Substitutions in a nanobody designed against an SRPBCC family protein from Planococcaceae

Target, the SRPBCC family protein: MVKWKEEMLIEAPIEQVWSLFQDEQIQRIMPKIESHELLEGKNDATGAKHAQVYTEGKQQQRYIVETLSYVDEPGRKYRETAFVMGQMFKVRYAFTLEKESAQRTRFVYEGQNKGMNVTGKMMLLAGSKKAARNTVLNFMNRVKDQAEREN

Starting nanobody (numbered sequentially along the chain): EVQLVESGGGLVQPGGSLTLSCAASGFTINSIVLAWYRQAPGKKRELVAGITRYGKTEYMDSVKGRFTISRDNAKNSVYLQMNSLRAEDTAVYYCATNPNPASYVWGRINLLWGQGTLVTVSS

Folding the sequences together gives this model.
């Protein structure tokens, strides 16, 4: 099992940052998602299930993403998501936004990747901790850059 | 360019045997984990077998004792020996890996797949 939790400050209003995490806008921060189609429930709500197609080069991955929790309050936003990849990995992650001021948002990105079998567990153990953290921070910086560019 | 190329599929009678091969190019397999998947028509793609860099193996229950995964690092290849084949083993077989394990850890999972090789078990 591998876990992460990173946080940063974004110089933008919380509602502007949160708009990037809504189902209709998710491709702006995850541009390799080719499609994100609602299968069950409602967009931007707990219990929603979406079929995702993730494309990199000529390779495609297809999986179902479930929204485990969705909280949209004026000073706090939260979205927790889970999916299974390749029958080897169970992934669960959450975005938390907290209002610091009218023009500043605290962004927390946390999650875990759990191997479901020996093959999946061994793939996770072969990973570099430094490279893994950099991947998380690169994603968070993309969110920050996107949110601040429009501010 | 990194790729995986499967070969060795074909038509075989029930009870027969086939050996599938998966050749890697553009990267070495010495320190990575590889797996075989299969997909029958109208079915979801399923994990068949996996092998670690140290040679530890895993199999789905229905193929245990009939299928053997192995690796040859000198030939940059992984194999699936399939014995006692049954009609339900009919599928396209795919070799898969993640050549960068760090990407699995923190976000979107990106498996490198081959194009597949068709195995048909028919009397």
């Amino acid at each position: 099992m591998v876990k992460w939790k990173e946080e940063m400050l974004i110089e933008a209003p919380i509602e502007q940052v949160w708009s990037l995490f809504q189902d209709e806008q998710i491709q702006r921060i995850m541009p390799k998602i080719e499609s994100h189609e609602l299968l069950e429930g409602k967009n931007d709500a707990t219990g929603a299930k979406h079929a995702q197609v993730y494309t990199e080069g000529k390779q495609q991955q297809r999986y179902i993403v479930e929204t485990l929790s969705y909280v949209d309050e004026p000073g706090r936003k939260y979205r927790e998501t889970a999916f299974v990849m390749g029958q080897m990995f169970k992934v669960r992650y959450a975005f938390t936004l907290e209002k610091e001021s009218a023009q500043r948002t605290r962004f927390v990105y946390e999650g875990q990747n759990k191997g479901m079998n020996v093959t999946g567990k061994m793939m996770l153990l072969a990973g570099s901790k430094k490279a893994a953290r950099n991947t998380v921070l690169n994603f968070m910086n993309r969110v920050k850059d996107q949110a601040e560019r429009e501010n | 360019e990194v790729q995986l190329v499967e070969s060795g599929g074909g038509l075989v009678q029930p009870g027969g045997s086939l050996t599938l091969s998966c050749a890697a190019s553009g990267f070495t397999i010495n320190s990575i984990v590889l797996a075989w998947y299969r997909q029958a028509p109208g079915k979801k793609r399923e994990l068949v077998a996996g092998i670690t860099r140290y040679g530890k193996t895993e199999y789905m229950d229905s193929v245990k004792g009939r299928f053997t995964i192995s690796r040859d690092n000198a030939k940059n290849s992984v194999y699936l020996q399939m014995n006692s084949l049954r009609a339900e083993d009919t599928a396209v077989y795919y070799c898969a890996t993640n050549p960068n394990p760090a990407s699995y850890v923190w976000g979107r999972i990106n498996l490198l797949w081959g194009q597949g090789t068709l195995v048909t078990v028919s009397s």

All structures and substitution effects described here were predicted by computation, and none was measured experimentally.

(1) In CDR3 of the starting nanobody, Tyr104 to Phe and Trp106 to Tyr were together predicted to stabilize the complex strongly. The starting design had no reliable binding mode, whereas the mutant placed Phe104 against target Val2, Trp4 and Ala132, with its backbone hydrogen-bonded to target Thr135. Tyr106 lay among target Met30, Lys32, Ile33, Tyr54 and Phe139 and hydrogen-bonded to the Lys32 backbone. Both rings appeared to suit these largely nonpolar surroundings, although their contributions were not separated. This mutant became the baseline.

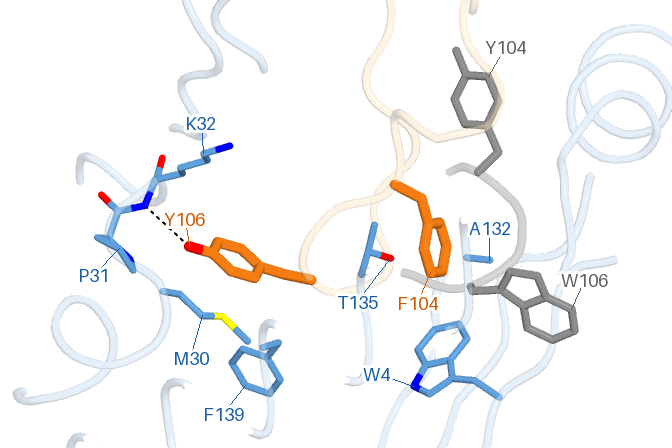
Trp106 to Tyr and Tyr104 to Phe near target Trp4, Met30, Lys32 and Phe139, with the old binder laid onto the new pose (old side chains gray, new orange, target residues blue). Only one of the repeated predictions is pictured each time, with dashes for its possible hydrogen bonds; some don't hold up in repeat predictions, and the text doesn't count them.

(2) Thr52 to Asn, Tyr106 to Trp and Arg108 to Asn were predicted to destabilize the complex relative to the baseline. Position 52, in CDR2, kept its contact with target Met122. Trp106 hydrogen-bonded to target Tyr93 instead of the Lys32 backbone. Arg108 had hydrogen-bonded to target Gln52 and Tyr63 and rested against Tyr54, Tyr63, Phe83 and Met85, but the shorter Asn met only target Thr135. These CDR3 losses probably outweighed the new contacts, and the baseline was kept.

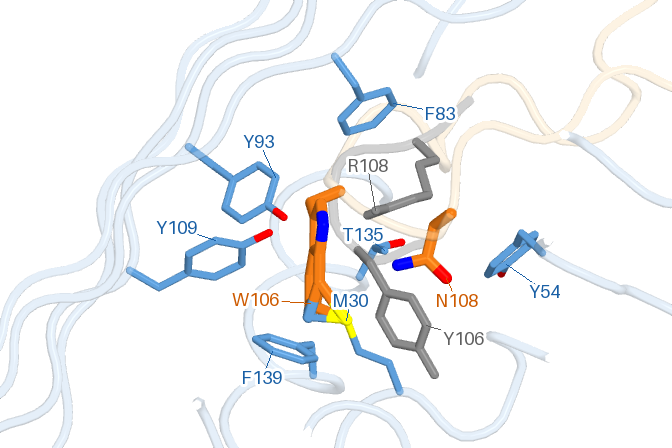
Tyr106 to Trp and Arg108 to Asn, with target Met30, Tyr54, Phe83, Tyr93 and Thr135.

(3) For Thr97 to Trp, Pro101 to Ser and Ile109 to Phe, all in CDR3, the prediction was strong destabilization. In the baseline, Thr97 grazed target Met123, Pro101 lay against target Ala126 and Gly127, and Ile109 met target Phe89 and Leu124. The mutant could not be placed reliably, perhaps because the larger aromatic side chains lacked room, and it was discarded.

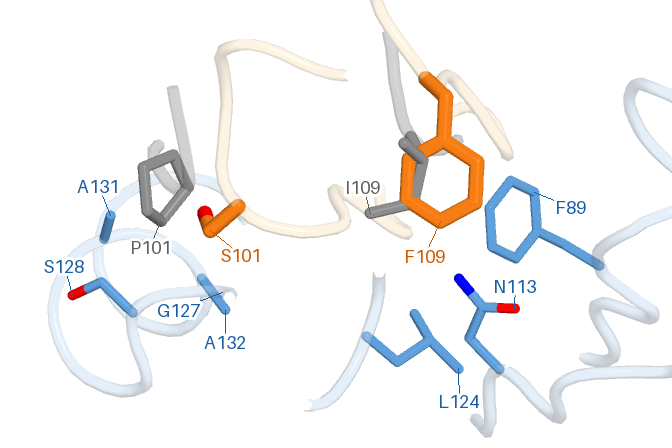
Ile109 to Phe and Pro101 to Ser, with target Phe89, Leu124 and Gly127.

(4) The single CDR3 substitution Asn110 to Lys was predicted to stabilize the complex. Asn had simply rested against target Glu56, whereas Lys also formed a salt bridge with it, which in this background apparently outweighed repulsion from nearby target Lys32. Other contacts shifted too: binder Arg45 gained a hydrogen bond to target Gln59 as binder Trp113 lost one. The mutant was carried forward as the baseline.

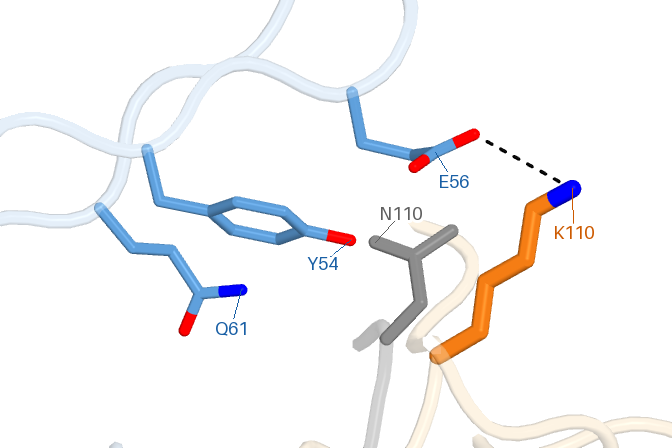
Asn110 to Lys beside target Tyr54, Glu56 and Gln61.

(5) Tyr54 to Pro with Phe104 to Tyr left the predicted stability essentially unchanged. Pro54, in the binder's CDR2, gave up the contact with target Met122, while Tyr104 reproduced the contacts of Phe with target Val2, Leu124, Ala132 and Thr135. The CDR2 contact therefore seemed dispensable and the added hydroxyl tolerable. The baseline was retained.

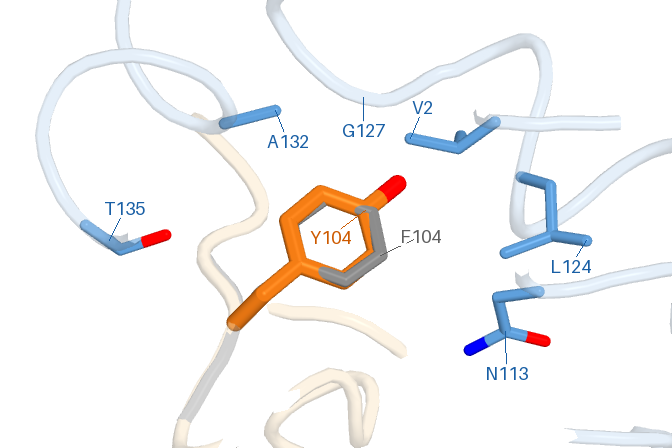
Phe104 to Tyr among target Val2, Leu124, Ala132 and Thr135.

(6) Combining Leu34 to Met, Phe104 to Tyr and Lys110 to Asp was predicted to destabilize the complex strongly. Position 34, in CDR1, lost its marginal contact with target Thr119 and Met123, while Tyr104 stayed beside target Val2 and Ala132. Asp110 hydrogen-bonded to target Tyr54 but faced target Glu56 with a like charge in place of the salt bridge. Binder Tyr106 and Arg45 also lost their hydrogen bonds. No single substitution could be blamed, and none was kept.

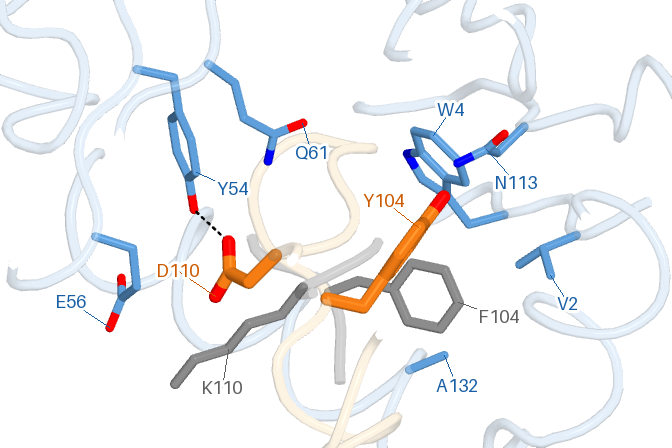
Phe104 to Tyr and Lys110 to Asp, with target Val2, Trp4, Tyr54 and Glu56.

(7) Thr52 to Phe, Thr97 to Phe and Phe104 to Ile gave a large predicted destabilization. The baseline residues had touched target Met122, Met123 (lightly) and the patch around Val2, respectively. No dependable binding mode emerged for the mutant, so its contacts could not explain the result. The baseline stood.

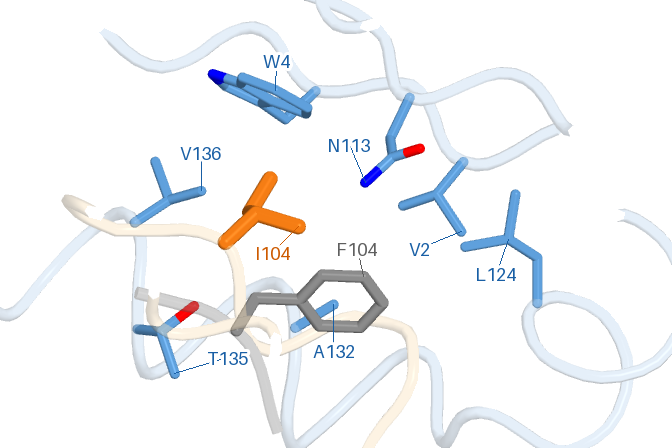
Phe104 to Ile near target Val2, Trp4, Leu124 and Ala132, with the mutant laid onto the earlier design's pose.

(8) The mutant carrying Glu58 to Lys, Phe104 to Gln and Gly107 to Lys was predicted to destabilize the complex severely. It had no reliable placement and was dropped. Glu58, in CDR2, had hydrogen-bonded to target Thr119 and the backbone of Val118 and Thr119, an acceptor role that Lys cannot fill. Putting Gln into the nonpolar site of Phe104 may also have contributed, as may enlarging Gly107, whose backbone had bonded to target Asn113.

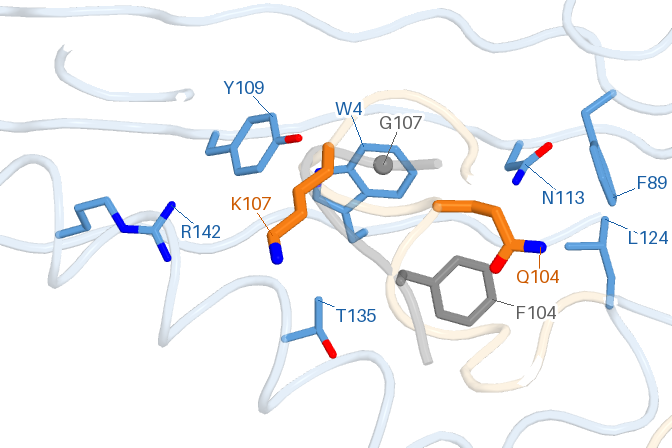
Gly107 to Lys and Phe104 to Gln, with target Trp4, Tyr109, Asn113 and Thr135.

(9) Leu34 to Thr and Arg108 to Ile were predicted to destabilize the complex. Thr34 made no persistent target contact. Ile108 still lay against target Tyr54, Tyr63, Phe83 and Met85 but could not make the hydrogen bonds of Arg to target Gln52 and Tyr63. Nonpolar contact alone may thus have been insufficient there, although the change at position 34 could also have been costly. The baseline was unchanged.

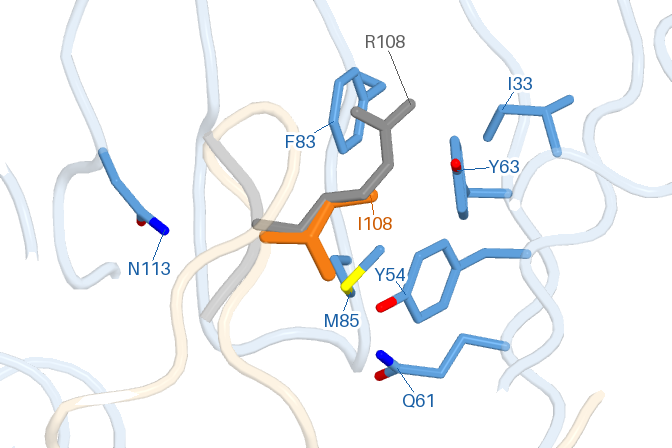
Arg108 to Ile among target Tyr54, Tyr63, Phe83 and Met85.

(10) Combining Val33 to Thr, Lys110 to Asp and Leu111 to Phe was predicted to stabilize the complex. Thr33, in CDR1, preserved the contacts of the similarly shaped Val with target Thr119, Met122 and Met123. Asp110 formed a salt bridge with target Lys32 and a hydrogen bond to target Tyr54, despite the like charge of target Glu56. Where Leu111 had only brushed target Met123, Phe rested against target Phe89 and Met123, and its backbone bonded to Glu56. Since Asp110 had also been present in mutant 6, its value may have depended on the accompanying substitutions. This mutant became the baseline.

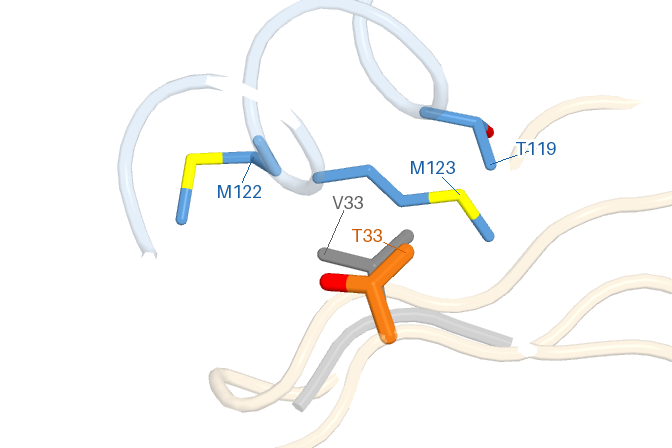
Val33 to Thr beside target Thr119, Met122 and Met123.

(11) On its own, Gly107 to Ala was predicted to destabilize the complex strongly. Ala touched target Met30 and Tyr93, but the backbone hydrogen bond to target Asn113 disappeared, as did those from binder Phe104 to target Thr135 and binder Tyr106 to target Lys32. The loop probably needed the small size or backbone freedom of glycine, which was retained.

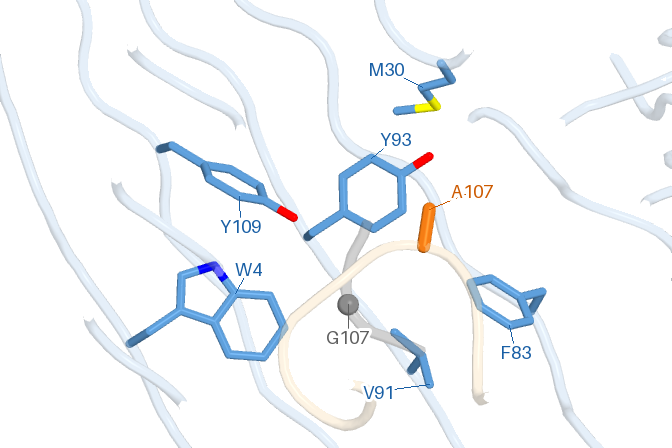
Gly107 to Ala, with target Trp4, Met30, Phe83 and Tyr93.

(12) With Ile109 to Trp, a large destabilization was predicted. Trp left the site of Ile beside target Phe89 and Leu124 and lay against target Gln61, Met85 and Gly86. Binder Phe104 and Tyr106 again lost their hydrogen bonds, suggesting that the indole was too bulky for the original site and displaced the loop. Ile was kept.

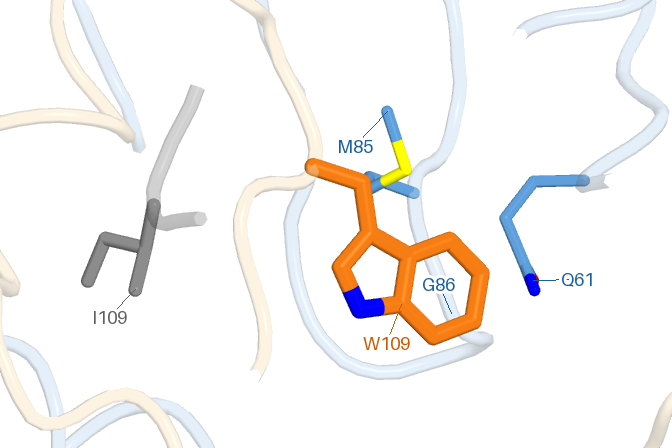
Ile109 to Trp near target Gln61, Met85 and Gly86, with the old binder laid onto the new pose.

(13) Phe104 to Gln together with Tyr106 to Met was predicted to destabilize the complex greatly. Gln104 abandoned target Val2, Ala132 and Thr135, interacting instead with Asn113, Met123 and Leu124. Met106 still touched target Phe139 but lost Met30, Tyr54 and the hydrogen bond to the Lys32 backbone. New hydrogen bonds apparently did not compensate for the missing rings, and the mutant was set aside.

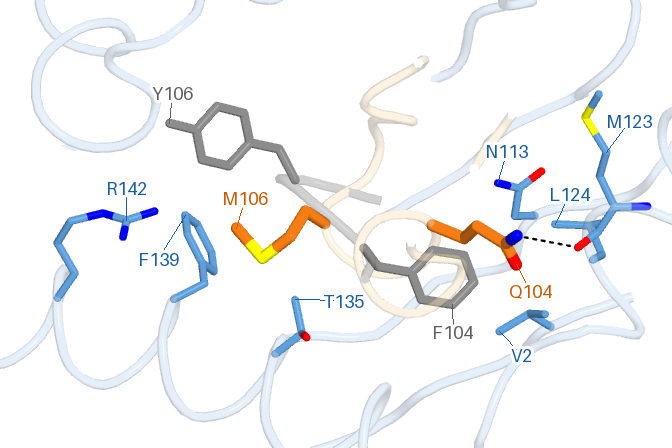
Tyr106 to Met and Phe104 to Gln, with target Asn113, Met123, Leu124, Thr135 and Phe139.

(14) For Leu34 to Trp, Glu58 to Arg and Asp110 to Ile, severe destabilization was predicted. No trustworthy arrangement of the complex was obtained. The substitutions removed the carboxylates that had engaged target Val118 and Thr119 at one site and Lys32 and Tyr54 at another, and added bulk in CDR1. Any of these could have been responsible, and the baseline remained.

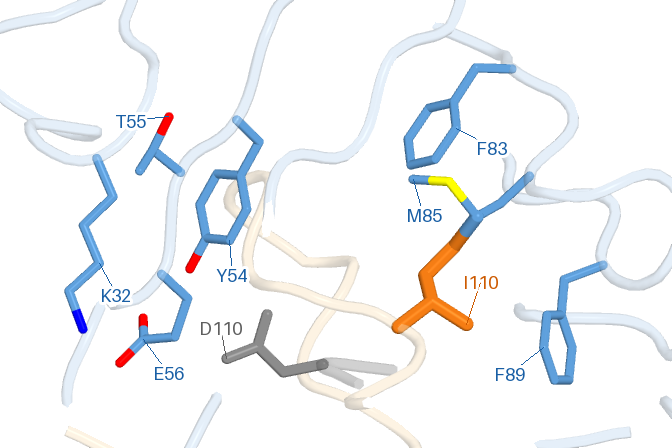
Asp110 to Ile near target Lys32, Tyr54 and Glu56.

(15) Leu34 to Lys alone was predicted to destabilize the complex strongly. Leu had only grazed target Thr119 and Met123, and Lys still grazed Thr119, so the contacts did not explain the effect. This position usually faces the nanobody core, where a charge might disturb the support for the binding loops. Leu was retained.

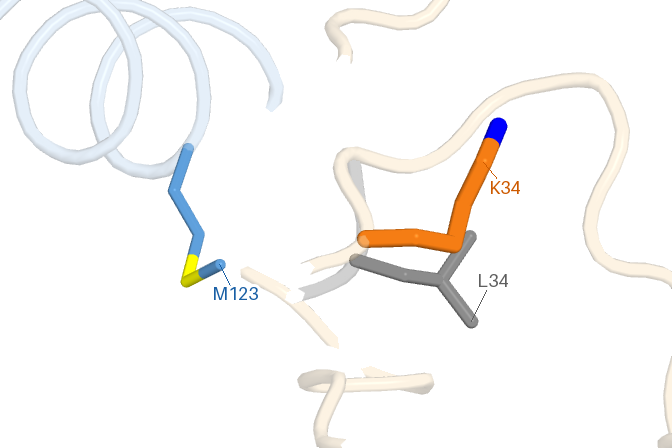
Leu34 to Lys, with target Met123.

(16) Phe104 to Leu was predicted neither to stabilize nor to destabilize the complex appreciably. Leu kept contact with target Ala132 and gained Trp4, while losing Val2, Asn113 and the hydrogen bond to Thr135. Binder Tyr106 regained contact with target Ile33. A sizeable nonpolar side chain could evidently serve at position 104 without a ring, but the baseline kept Phe.

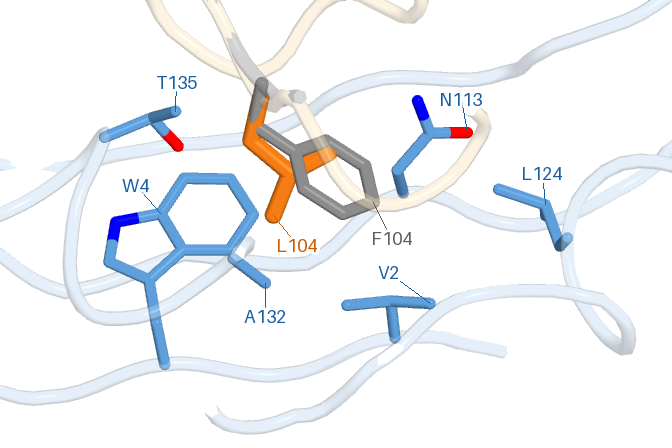
Phe104 to Leu among target Val2, Trp4, Asn113 and Ala132.

(17) Phe104 to Met, Val105 to Leu and Asp110 to Asn produced a large predicted destabilization. Met104 preserved much of the interaction made by Phe, including the bond to target Thr135. Leu105 pressed against target Lys32, which Val had scarcely reached, and neutral Asn110 lost the salt bridge to Lys32 and the hydrogen bond to target Tyr54. Binder Tyr106 also lost its bond to the Lys32 backbone, so disruption around this lysine was a plausible cause. The mutant was not kept.

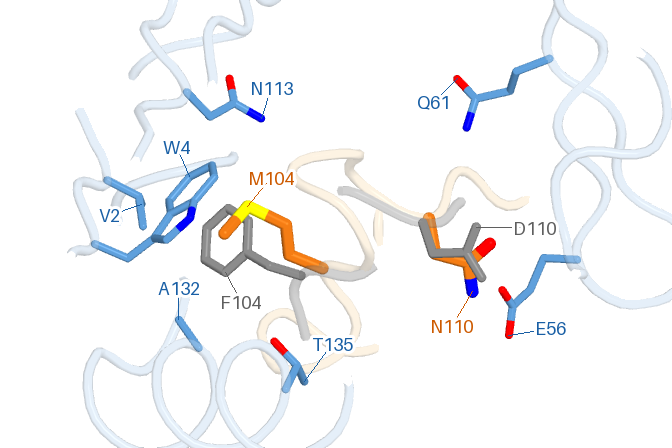
Phe104 to Met and Asp110 to Asn, with target Val2, Trp4, Glu56 and Thr135.

(18) Phe104 to Ser and Gly107 to Pro were predicted to destabilize the complex strongly. Ser104 made a backbone hydrogen bond to target Asn113 but none of the nonpolar contacts of Phe. Pro107 met target Met30 and Phe139 and lacked the bond that Gly had made to Asn113. The nanobody shifted on the target, and its Arg45 and Tyr106 lost their hydrogen bonds, consistent with a stiffened, poorly anchored loop. The baseline was retained.

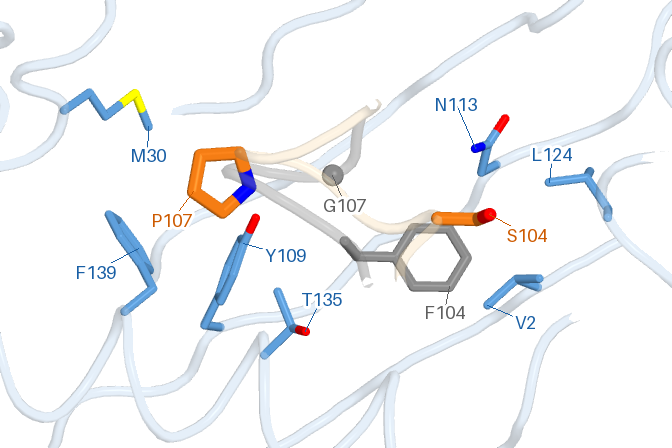
Phe104 to Ser and Gly107 to Pro, with target Val2, Met30, Asn113 and Phe139.

The best design overall was mutant 10, predicted to form a far more stable complex than the starting nanobody. Its net substitutions were Val33 to Thr, Tyr104 to Phe, Trp106 to Tyr, Asn110 to Asp and Leu111 to Phe.

Final nanobody: EVQLVESGGGLVQPGGSLTLSCAASGFTINSITLAWYRQAPGKKRELVAGITRYGKTEYMDSVKGRFTISRDNAKNSVYLQMNSLRAEDTAVYYCATNPNPASFVYGRIDFLWGQGTLVTVSS

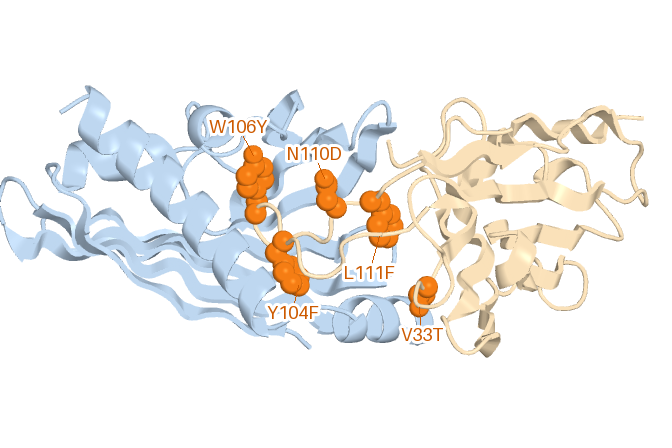
The whole final complex, with the target pale blue, the binder pale orange and the side chains that differ from the start as orange spheres.

The predictions favored an interface carried mainly by CDR3, combining nonpolar contact with specific hydrogen bonds. Binder position 104 suited a sizeable hydrophobic residue near target Val2, Trp4 and Ala132, with Phe, Leu and apparently Tyr all acceptable. The preferred loop also had Tyr106 bonded to the target Lys32 backbone, Gly107 bonded to target Asn113, Arg108 reaching target Gln52 and Tyr63, and Ile109 and Phe111 covering the hydrophobic patch of target Phe89, Met123 and Leu124. Position 110 lay between target Lys32 and Glu56 and could form a salt bridge with either charge, depending on context.

Outside CDR3, the favored design kept a small branched residue at position 33 against target Thr119, Met122 and Met123, Leu at position 34, and Glu58 bonded to target Val118 and Thr119. Framework Tyr37, Arg45, Leu47, Tyr94 and Trp113 added contacts around target Gln59 and Gly86 through Met88. The predictions most clearly disfavored a side chain at binder position 107, even a methyl group, as well as Trp at 109 and Lys at 34. On the weaker evidence of combined substitutions, they also disfavored aromatic residues at 97, a positive charge at 58, Gln or Ser at 104, and replacement of Tyr106 or Arg108.